The target was a bacterial DUF995 domain-containing protein, of which the sequence used here may be a single domain. Its binding site lay largely on β-strands and neighbouring loops, with aromatic side chains set among charged ones.

Target sequence: MKIMTTALLCAFLTLVASSSAAEKEHWRSVKGTSLQKLFQDKEFADGVHFAYQFKAGGTFAGTEMSKRVSGSWRVQGNEFCWKWVRPPDPEECYAVQQDGAHVRLLINGSEAWYGTLQKLP

The binder was a 124-residue nanobody, numbered sequentially rather than by an antibody scheme.

Starting sequence: DVQLVESGGGLVHPGGSLRLSCAASGRSSSIVVTGWFRQAPGKDREFVAAIVGFDGFTYYADSVQGRFTISRDNDKNSVYLQMNSLKPEDTAVYYCAAMRRPSLLSDPEEYAYWGRGTQVTVSS

Structure prediction before any mutation:
């Protein structure tokens, strides 16, 4: 893992053109009905902490730090919303951005969730 | 989603100590970074310290290095900030914040979740 604090350009002997390869310029917003297609029948996972499987019918299930979780999801306008049932949690809605297989969910412009979306087997 | 609740603030004389706690609840098990920020009246929010979840990496602002220690108790889903050798300039509202993947630890815009804050006052 690169040390992010060393990504400052001014000390680069040759611009490694982009030690800032994690820049946001590749993120694109996903809105409206495209959100349904993006999430349905997909797994959202970060490879470390969680994996959630979304069904087209508006349910999801998965694991979070080895505990089984479940809930419902829906698209409301231009946002992805989910509501946890096990364990219970209030519904929360997010703006969504995508960069290839990577997806992030935003609250007020800040990244609340980050992971990859892949087709379910 | 994630709720963060700070506690342990209060009034202390210069040179004293306080221990702040940040308890996480809700969908908190996938939190990777917990950080402390502070805001004095009329100033911008300032980074204090952060801890990265599973490997325990810690990072401190220069102004608190050597005086403050951040630590984590995974069993209690809590993060602590031990503040020693407190100075009047440490007076501020202290906020706990969290993010689900490592990013720029000192950048408040990278933190999606925030507590409501706890007041620390260092005064004679």
């Amino acid at each position: 893992m690169k040390i992010m604090t060393t990504a400052l350009l001014c000390a680069f002997l040759t611009l490694v053109a982009s030690s800032s390869a994690a820049e946001k310029e590749h993120w694109r917003s996903v809105k409206g009905t495209s959100l349904q297609k993006l999430f349905q029948d997909k797994e959202f996972a970060d490879g470390v902490h969680f994996a959630y499987q979304f069904k087209a019918g508006g349910t999801f299930a998965g694991t979070e730090m080895s505990k089984r979780v479940s809930g419902s999801w829906r698209v409301q306008g231009n946002e992805f919303c989910w509501k946890w049932v096990r364990p219970p949690d209030p519904e929360e809605c997010y703006a969504v951005q995508q960069d290839g297989a990577h997806v992030r969910l935003l609250i007020n412009g800040s990244e609340a969730w980050y992971g990859t979306l892949q087709k379910l087997p | 989603d994630v709720q963060l609740v700070e506690s342990g603030g209060g009034l202390v004389h210069p040179g004293g100590s306080l221990r702040l706690s940040c308890a996480a609840s809700g969908r908190s098990s996938s939190i990777v970074v917990t950080g402390w920020f502070r805001q004095a009246p009329g100033k911008d929010r300032e980074f204090v310290a952060a801890i990265v979840g599973f490997d325990g990496f810690t990072y401190y602002a220069d102004s608190v290095q050597g005086r403050f220690t951040i630590s984590r108790d995974n069993d209690k889903n809590s993060v602590y900030l031990q503040m020693n050798s407190l100075k009047p300039e440490d007076t501020a509202v202290y906020y706990c914040a969290a993010m689900r993947r490592p990013s720029l630890l000192s950048d408040p815009e990278e933190y999606a979740y925030w507590g409501r804050g706890t007041q620390v006052t260092v005064s004679s």

All structures and binding effects here are model predictions, and experiments might show something different.

At the start, the nanobody's Asp1 hydrogen-bonded to target Tyr94 and Trp113, although it sat near the like charges of target Asp89 and Glu92. CDR1 and CDR2 met the target around His49, Glu64 and Trp84, while CDR3 ran along target Ser110 to Tyr114. Each design was built on the best one so far, the template, and compared with it. All substitutions refer to the nanobody.

The first design carried Phe54Ile/Arg101Asn/Tyr113Phe, and predicted affinity fell. In CDR2, Phe54 had packed on target His49 and Met65. In CDR3, Arg101 had formed a salt bridge with target Glu111 and lain against target Tyr114, while Tyr113 had hydrogen-bonded to the backbone of target Ala112. The substitutions removed a ring, a charge and a hydroxyl, any of which could have mattered. The variant could not be placed on the target with confidence, so its own contacts were unknown.

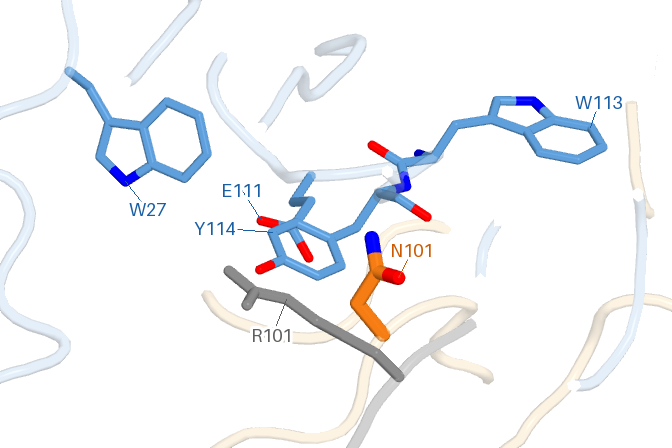
Arg101Asn overlaid on the template's pose near target Glu111, Trp113 and Tyr114, with the old side chain gray, the new one orange and target residues blue. Each close-up shows one of several predicted models, with close polar atoms joined by dashes; a bond that most other predictions lack is treated as absent in the text.

With Arg27Tyr/Ser29Thr/Ser103Ile, predicted affinity also fell, and no reliable pose emerged. Arg27, in CDR1, had paired with target Glu64 while resting on target Trp84 and Pro87. Ser29 had only brushed the target, and Ser103 in CDR3 had no lasting contact. The lost salt bridge was the obvious suspect, though this design could not single it out.

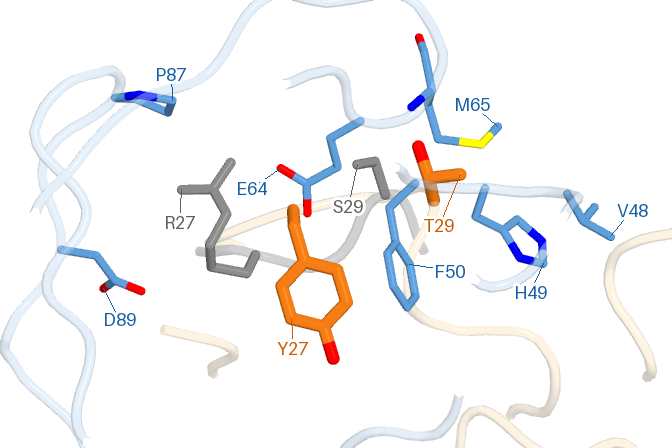
Arg27Tyr and Ser29Thr overlaid on the template's pose near target His49, Glu64, Met65 and Pro87.

Leu104Pro, on its own, lowered predicted affinity and left the binding mode uncertain. This CDR3 leucine had made no steady contact with the target, so the contacts offered no explanation. Proline restricts the backbone and lacks an amide hydrogen, and it may have disturbed the shape of the loop.

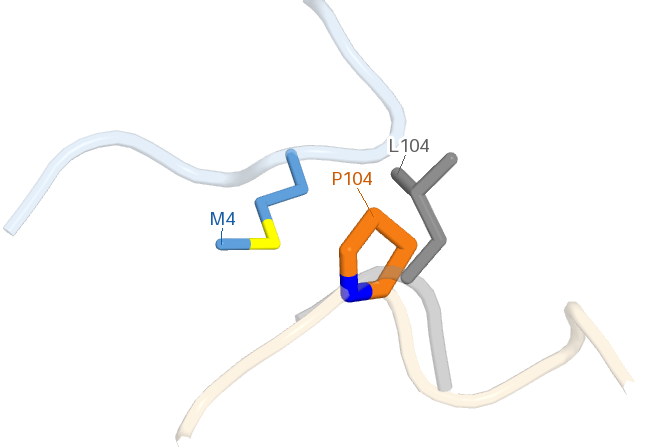
Leu104Pro overlaid on the template's pose beside target Met4.

Next came Ser30Phe/Arg100Tyr/Arg101Phe, for which predicted affinity fell. Ser30 in CDR1 had sat against target His49, and Arg100 in CDR3 had packed on target Trp113 and hydrogen-bonded to the backbone of target Ala112. The new rings added bulk and removed both arginine charges, including the partner of target Glu111. Without a dependable pose, crowding could not be distinguished from lost polar contacts.

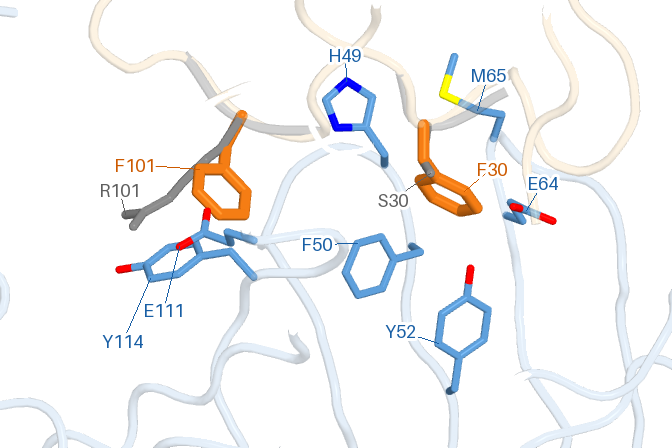
Ser30Phe and Arg101Phe overlaid on the template's pose near target His49, Phe50, Glu111 and Tyr114.

Arg27Tyr alone brought a fall in predicted affinity, again without a confident pose. This substitution was therefore unfavourable even without its earlier companions. Arginine can lie along a tryptophan ring and still reach a carboxylate, as it had with target Trp84 and Glu64. Tyrosine could plausibly supply the packing, but not the charge.

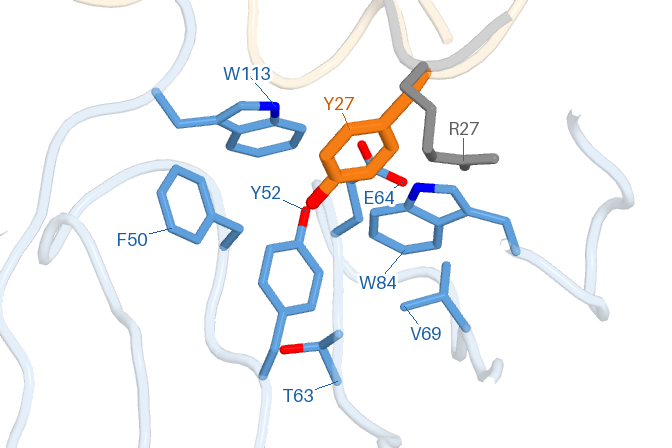
Arg27Tyr overlaid on the template's pose near target Phe50, Glu64, Trp84 and Trp113.

Phe54Tyr/Arg100His/Leu104Val gave a drop in predicted affinity and no settled placement. It added a hydroxyl to the ring that had lain on target His49 and Met65, and put a shorter, mostly neutral side chain where Arg100 had met target Ala112 and Trp113. Either might have hurt, as might a β-branched valine within CDR3.

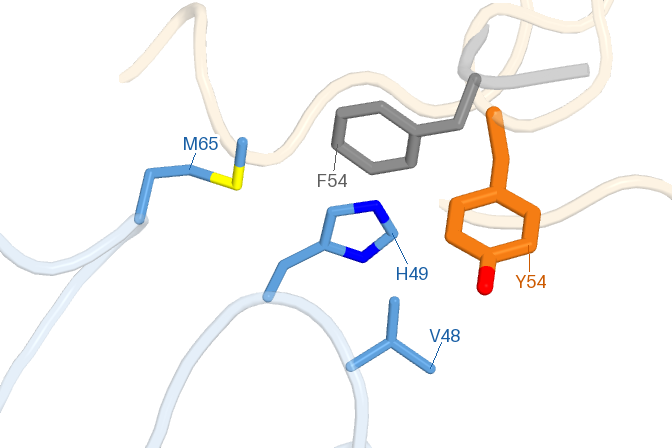
Phe54Tyr overlaid on the template's pose beside target Val48, His49 and Met65.

For Ser29Asn/Phe54Tyr/Arg101Tyr, predicted affinity fell and the pose was unresolved. Ser29 had grazed target His49, Glu64 and Met65, so asparagine added size close to the surface. Tyrosine at 101 might stack on target Tyr114 but could not form a salt bridge with target Glu111. The recurring Phe54Tyr made the cause ambiguous.

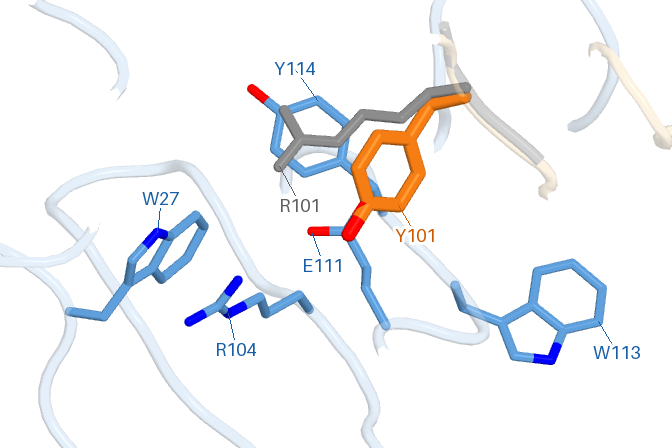
Arg101Tyr overlaid on the template's pose near target Arg104, Glu111 and Tyr114.

When Phe54Tyr was made by itself, predicted affinity fell. The only difference was a hydroxyl, which may have been too bulky or too polar for the contact with target His49 and Met65, though there was no trustworthy pose to confirm this. It could also have accounted for the previous two results without help from the other substitutions.

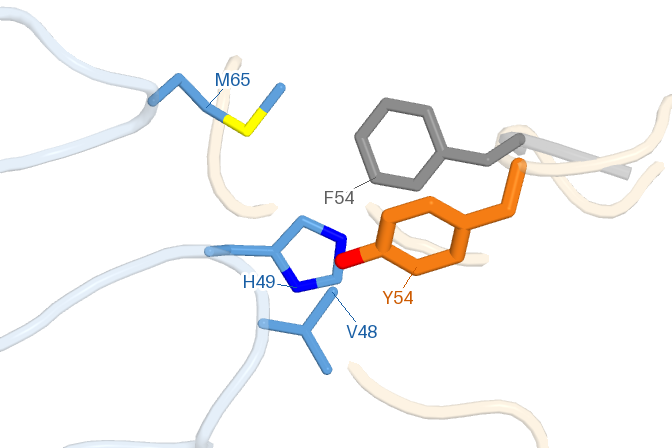
The single substitution Phe54Tyr overlaid on the template's pose, with target Val48, His49 and Met65.

Ser28Thr/Ser103Tyr/Glu110Tyr reduced predicted affinity and yielded no clear binding mode. Neither Ser28 in CDR1 nor the two CDR3 residues had touched the target consistently, so the contacts did not account for the fall. The starting sequence remained the template.

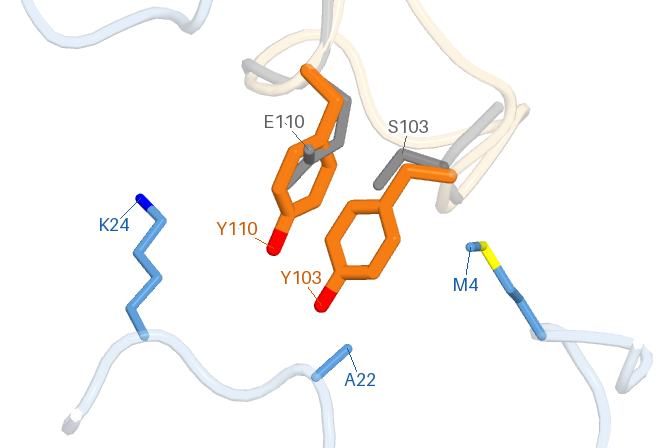
Ser103Tyr and Glu110Tyr overlaid on the template's pose near target Met4, Ala22 and Lys24.

With Val52Leu/Ser103Tyr/Leu104Tyr, predicted affinity rose sharply, and this design became the template. Direct contacts explained little: Tyr103 just reached target Glu25, while positions 52, in CDR2, and 104 still had no steady partner. Elsewhere, the nanobody's Tyr113 gained packing on target Ile107, and Arg27 exchanged its salt bridge to target Glu64 for one to target Asp89. The loops may have settled differently, but no single substitution could be credited, and Ser103Tyr had also been part of the preceding design.

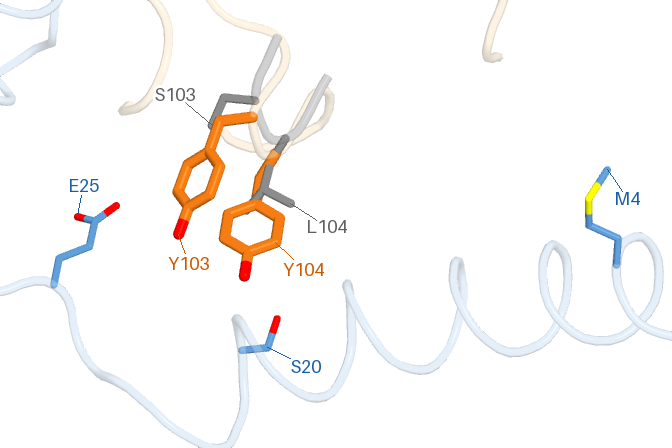
Ser103Tyr and Leu104Tyr with target Met4, Ser20 and Glu25.

Val32Pro/Thr58Gln/Glu110Asp sent predicted affinity steeply down, and confidence in the pose was lost. Val32 in CDR1 had lightly touched target His49, Glu110 had skimmed target Glu111, and Thr58 in CDR2 had no regular partner. Such slight contacts hardly explained so large a fall, although proline might have distorted CDR1.

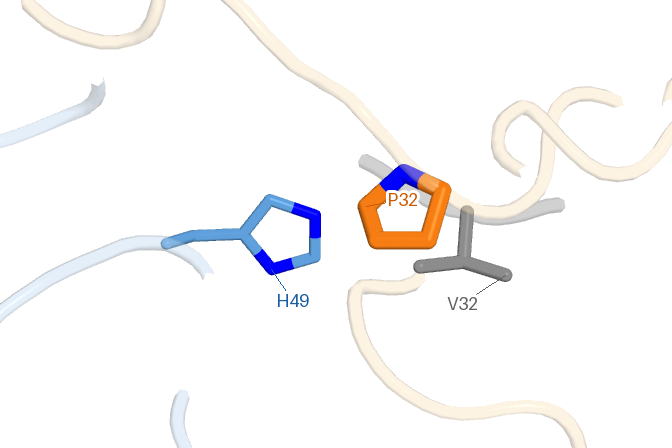
Val32Pro beside target His49.

Arg27Glu/Ser29Asp/Arg101Gln produced a large fall in predicted affinity. In this template Arg27 had paired with target Asp89 and packed on target Trp84 and Trp113, while Ser29 lay near target Glu64. The substitutions thus aimed new negative charges at an acidic patch and also removed the partner of target Glu111. Repulsion and lost salt bridges were a likely cause, though the variant could not be reliably positioned.

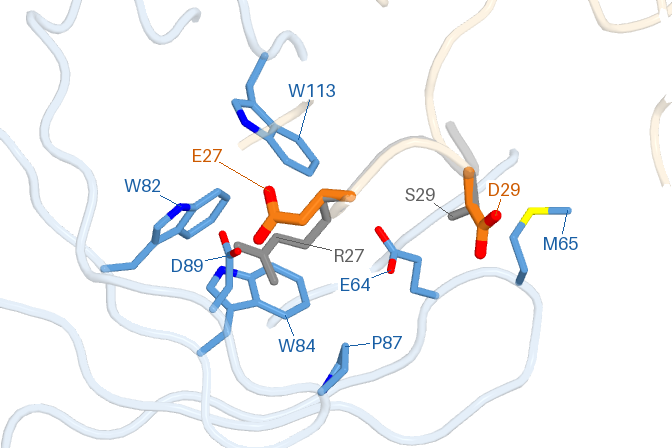
Arg27Glu and Ser29Asp overlaid on the template's pose near target Glu64, Trp84, Asp89 and Trp113.

Met99Lys raised predicted affinity and was carried into the template. Neither methionine nor lysine at this CDR3 position made steady contact with the target, but the pose shifted and Arg27 recovered its salt bridge with target Glu64. The gain belonged to this substitution and was presumably indirect, through loop conformation or a longer-range attraction to the site's acidic residues.

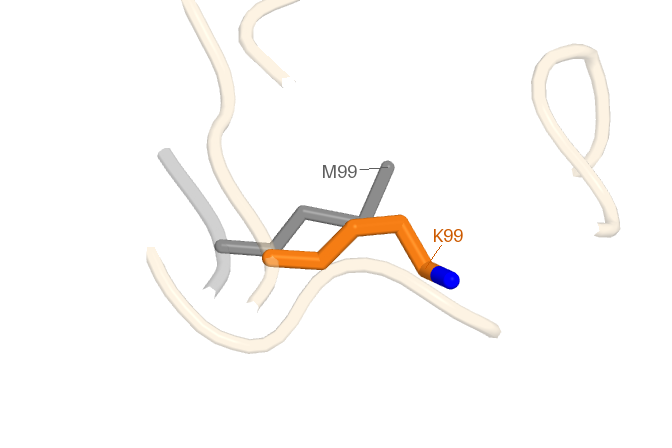
Met99Lys, with no target residue close enough to be drawn.

With Pro102Phe/Tyr103Leu/Glu110Asp, all in CDR3, predicted affinity fell heavily and no convincing pose remained. Pro102 had lacked a stable contact, Tyr103 had brushed target Thr6, and Glu110 had been at the edge of target Glu111. These contacts gave little explanation. Losing the proline or the tyrosine may have altered the loop, and Glu110Asp had now appeared in two large falls without being tested alone.

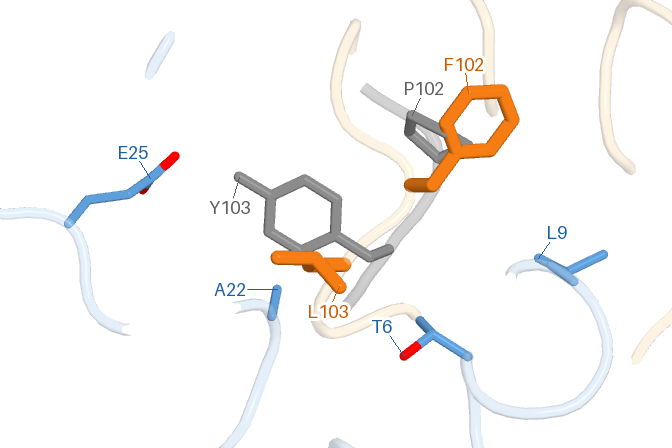
Pro102Phe and Tyr103Leu overlaid on the template's pose near target Thr6, Leu9, Ala22 and Glu25.

Leu52Val/Gly53Ser/Tyr104Gly lifted predicted affinity, making it the new template. The restored Val52 and the new Ser53 made no steady contact, whereas Gly104 came lightly against target Ile3 and Thr6. The pose moved again, relieving the like-charge approach of Asp1 to target Glu92 and ending the packing of Arg27 on target Asp89. Glycine may have let CDR3 approach the target's N-terminal segment, though its share of the gain was not isolated. Evidently neither Leu52 nor Tyr104 was indispensable.

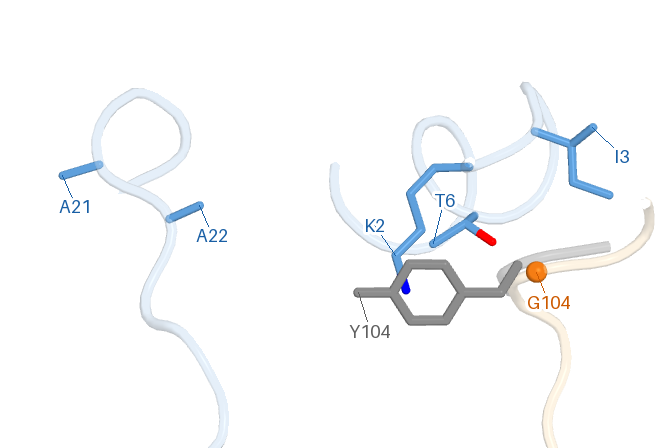
Tyr104Gly with target Lys2, Ile3, Thr6, Ala21 and Ala22.

Arg27Ile/Val52Ser/Glu109Arg caused a steep fall in predicted affinity, with no well-defined pose. Isoleucine could not reproduce the salt bridge from Arg27 to target Glu64, and was probably too short to span target Trp84, Pro87 and Trp113. Glu109 in CDR3 had made a backbone hydrogen bond with target Ser110, which a side-chain change need not break, and Val52 had no steady contact. The loss of Arg27 fitted earlier results, but the other substitutions could have contributed.

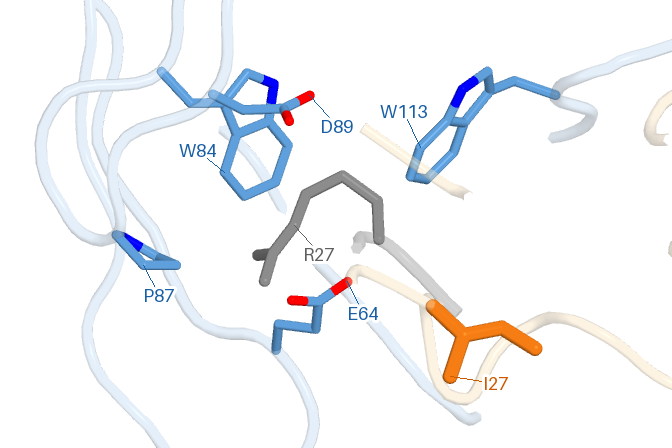
Arg27Ile overlaid on the template's pose near target Glu64, Trp84, Pro87 and Trp113.

The best design overall was the template reached with Leu52Val/Gly53Ser/Tyr104Gly. It differed from the start by Gly53Ser/Met99Lys/Ser103Tyr/Leu104Gly, with far higher predicted affinity and a confidently modelled interface.

Final sequence: DVQLVESGGGLVHPGGSLRLSCAASGRSSSIVVTGWFRQAPGKDREFVAAIVSFDGFTYYADSVQGRFTISRDNDKNSVYLQMNSLKPEDTAVYYCAAKRRPYGLSDPEEYAYWGRGTQVTVSS

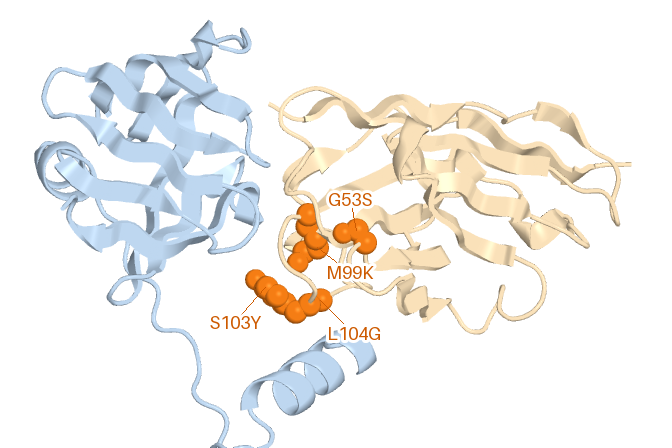
The final complex, with the target pale blue, the nanobody pale orange and the side chains that differ from the start as orange spheres.

The predictions favoured a binder that met this target's mixture of carboxylates and aromatic rings with arginines. In the final model, Arg27 paired with target Glu64 and packed on target Trp84, Pro87 and Trp113. Arg100 lay on target Trp113 and hydrogen-bonded to the backbone of target Ala112. Arg101 paired with target Glu25 and Glu111 and rested on target Tyr114, despite the nearby target Arg104. Every design that replaced one of these arginines lost predicted affinity, though only position 27 was tested alone.

Around them, the model favoured small polar residues in CDR1, with Ser29 hydrogen-bonding to target Glu64 and Ser30 against target His49 and Phe50. The nanobody's Phe57 packed on target Thr5, and its Tyr113 on target Ile107 and Ala112. Its Asp1 hydrogen-bonded to target Tyr94 and Trp113, and its Glu109 and Ala112 met target Ser110. The gains came from positions with little direct contact, where lysine was preferred at 99, and tyrosine at 103, glycine at 104 and serine at 53 arrived in favourable combinations. The predictions argued against tyrosine at 27 or 54 and proline at 104, and, less directly, against acidic CDR1 residues facing target Glu64 and Asp89.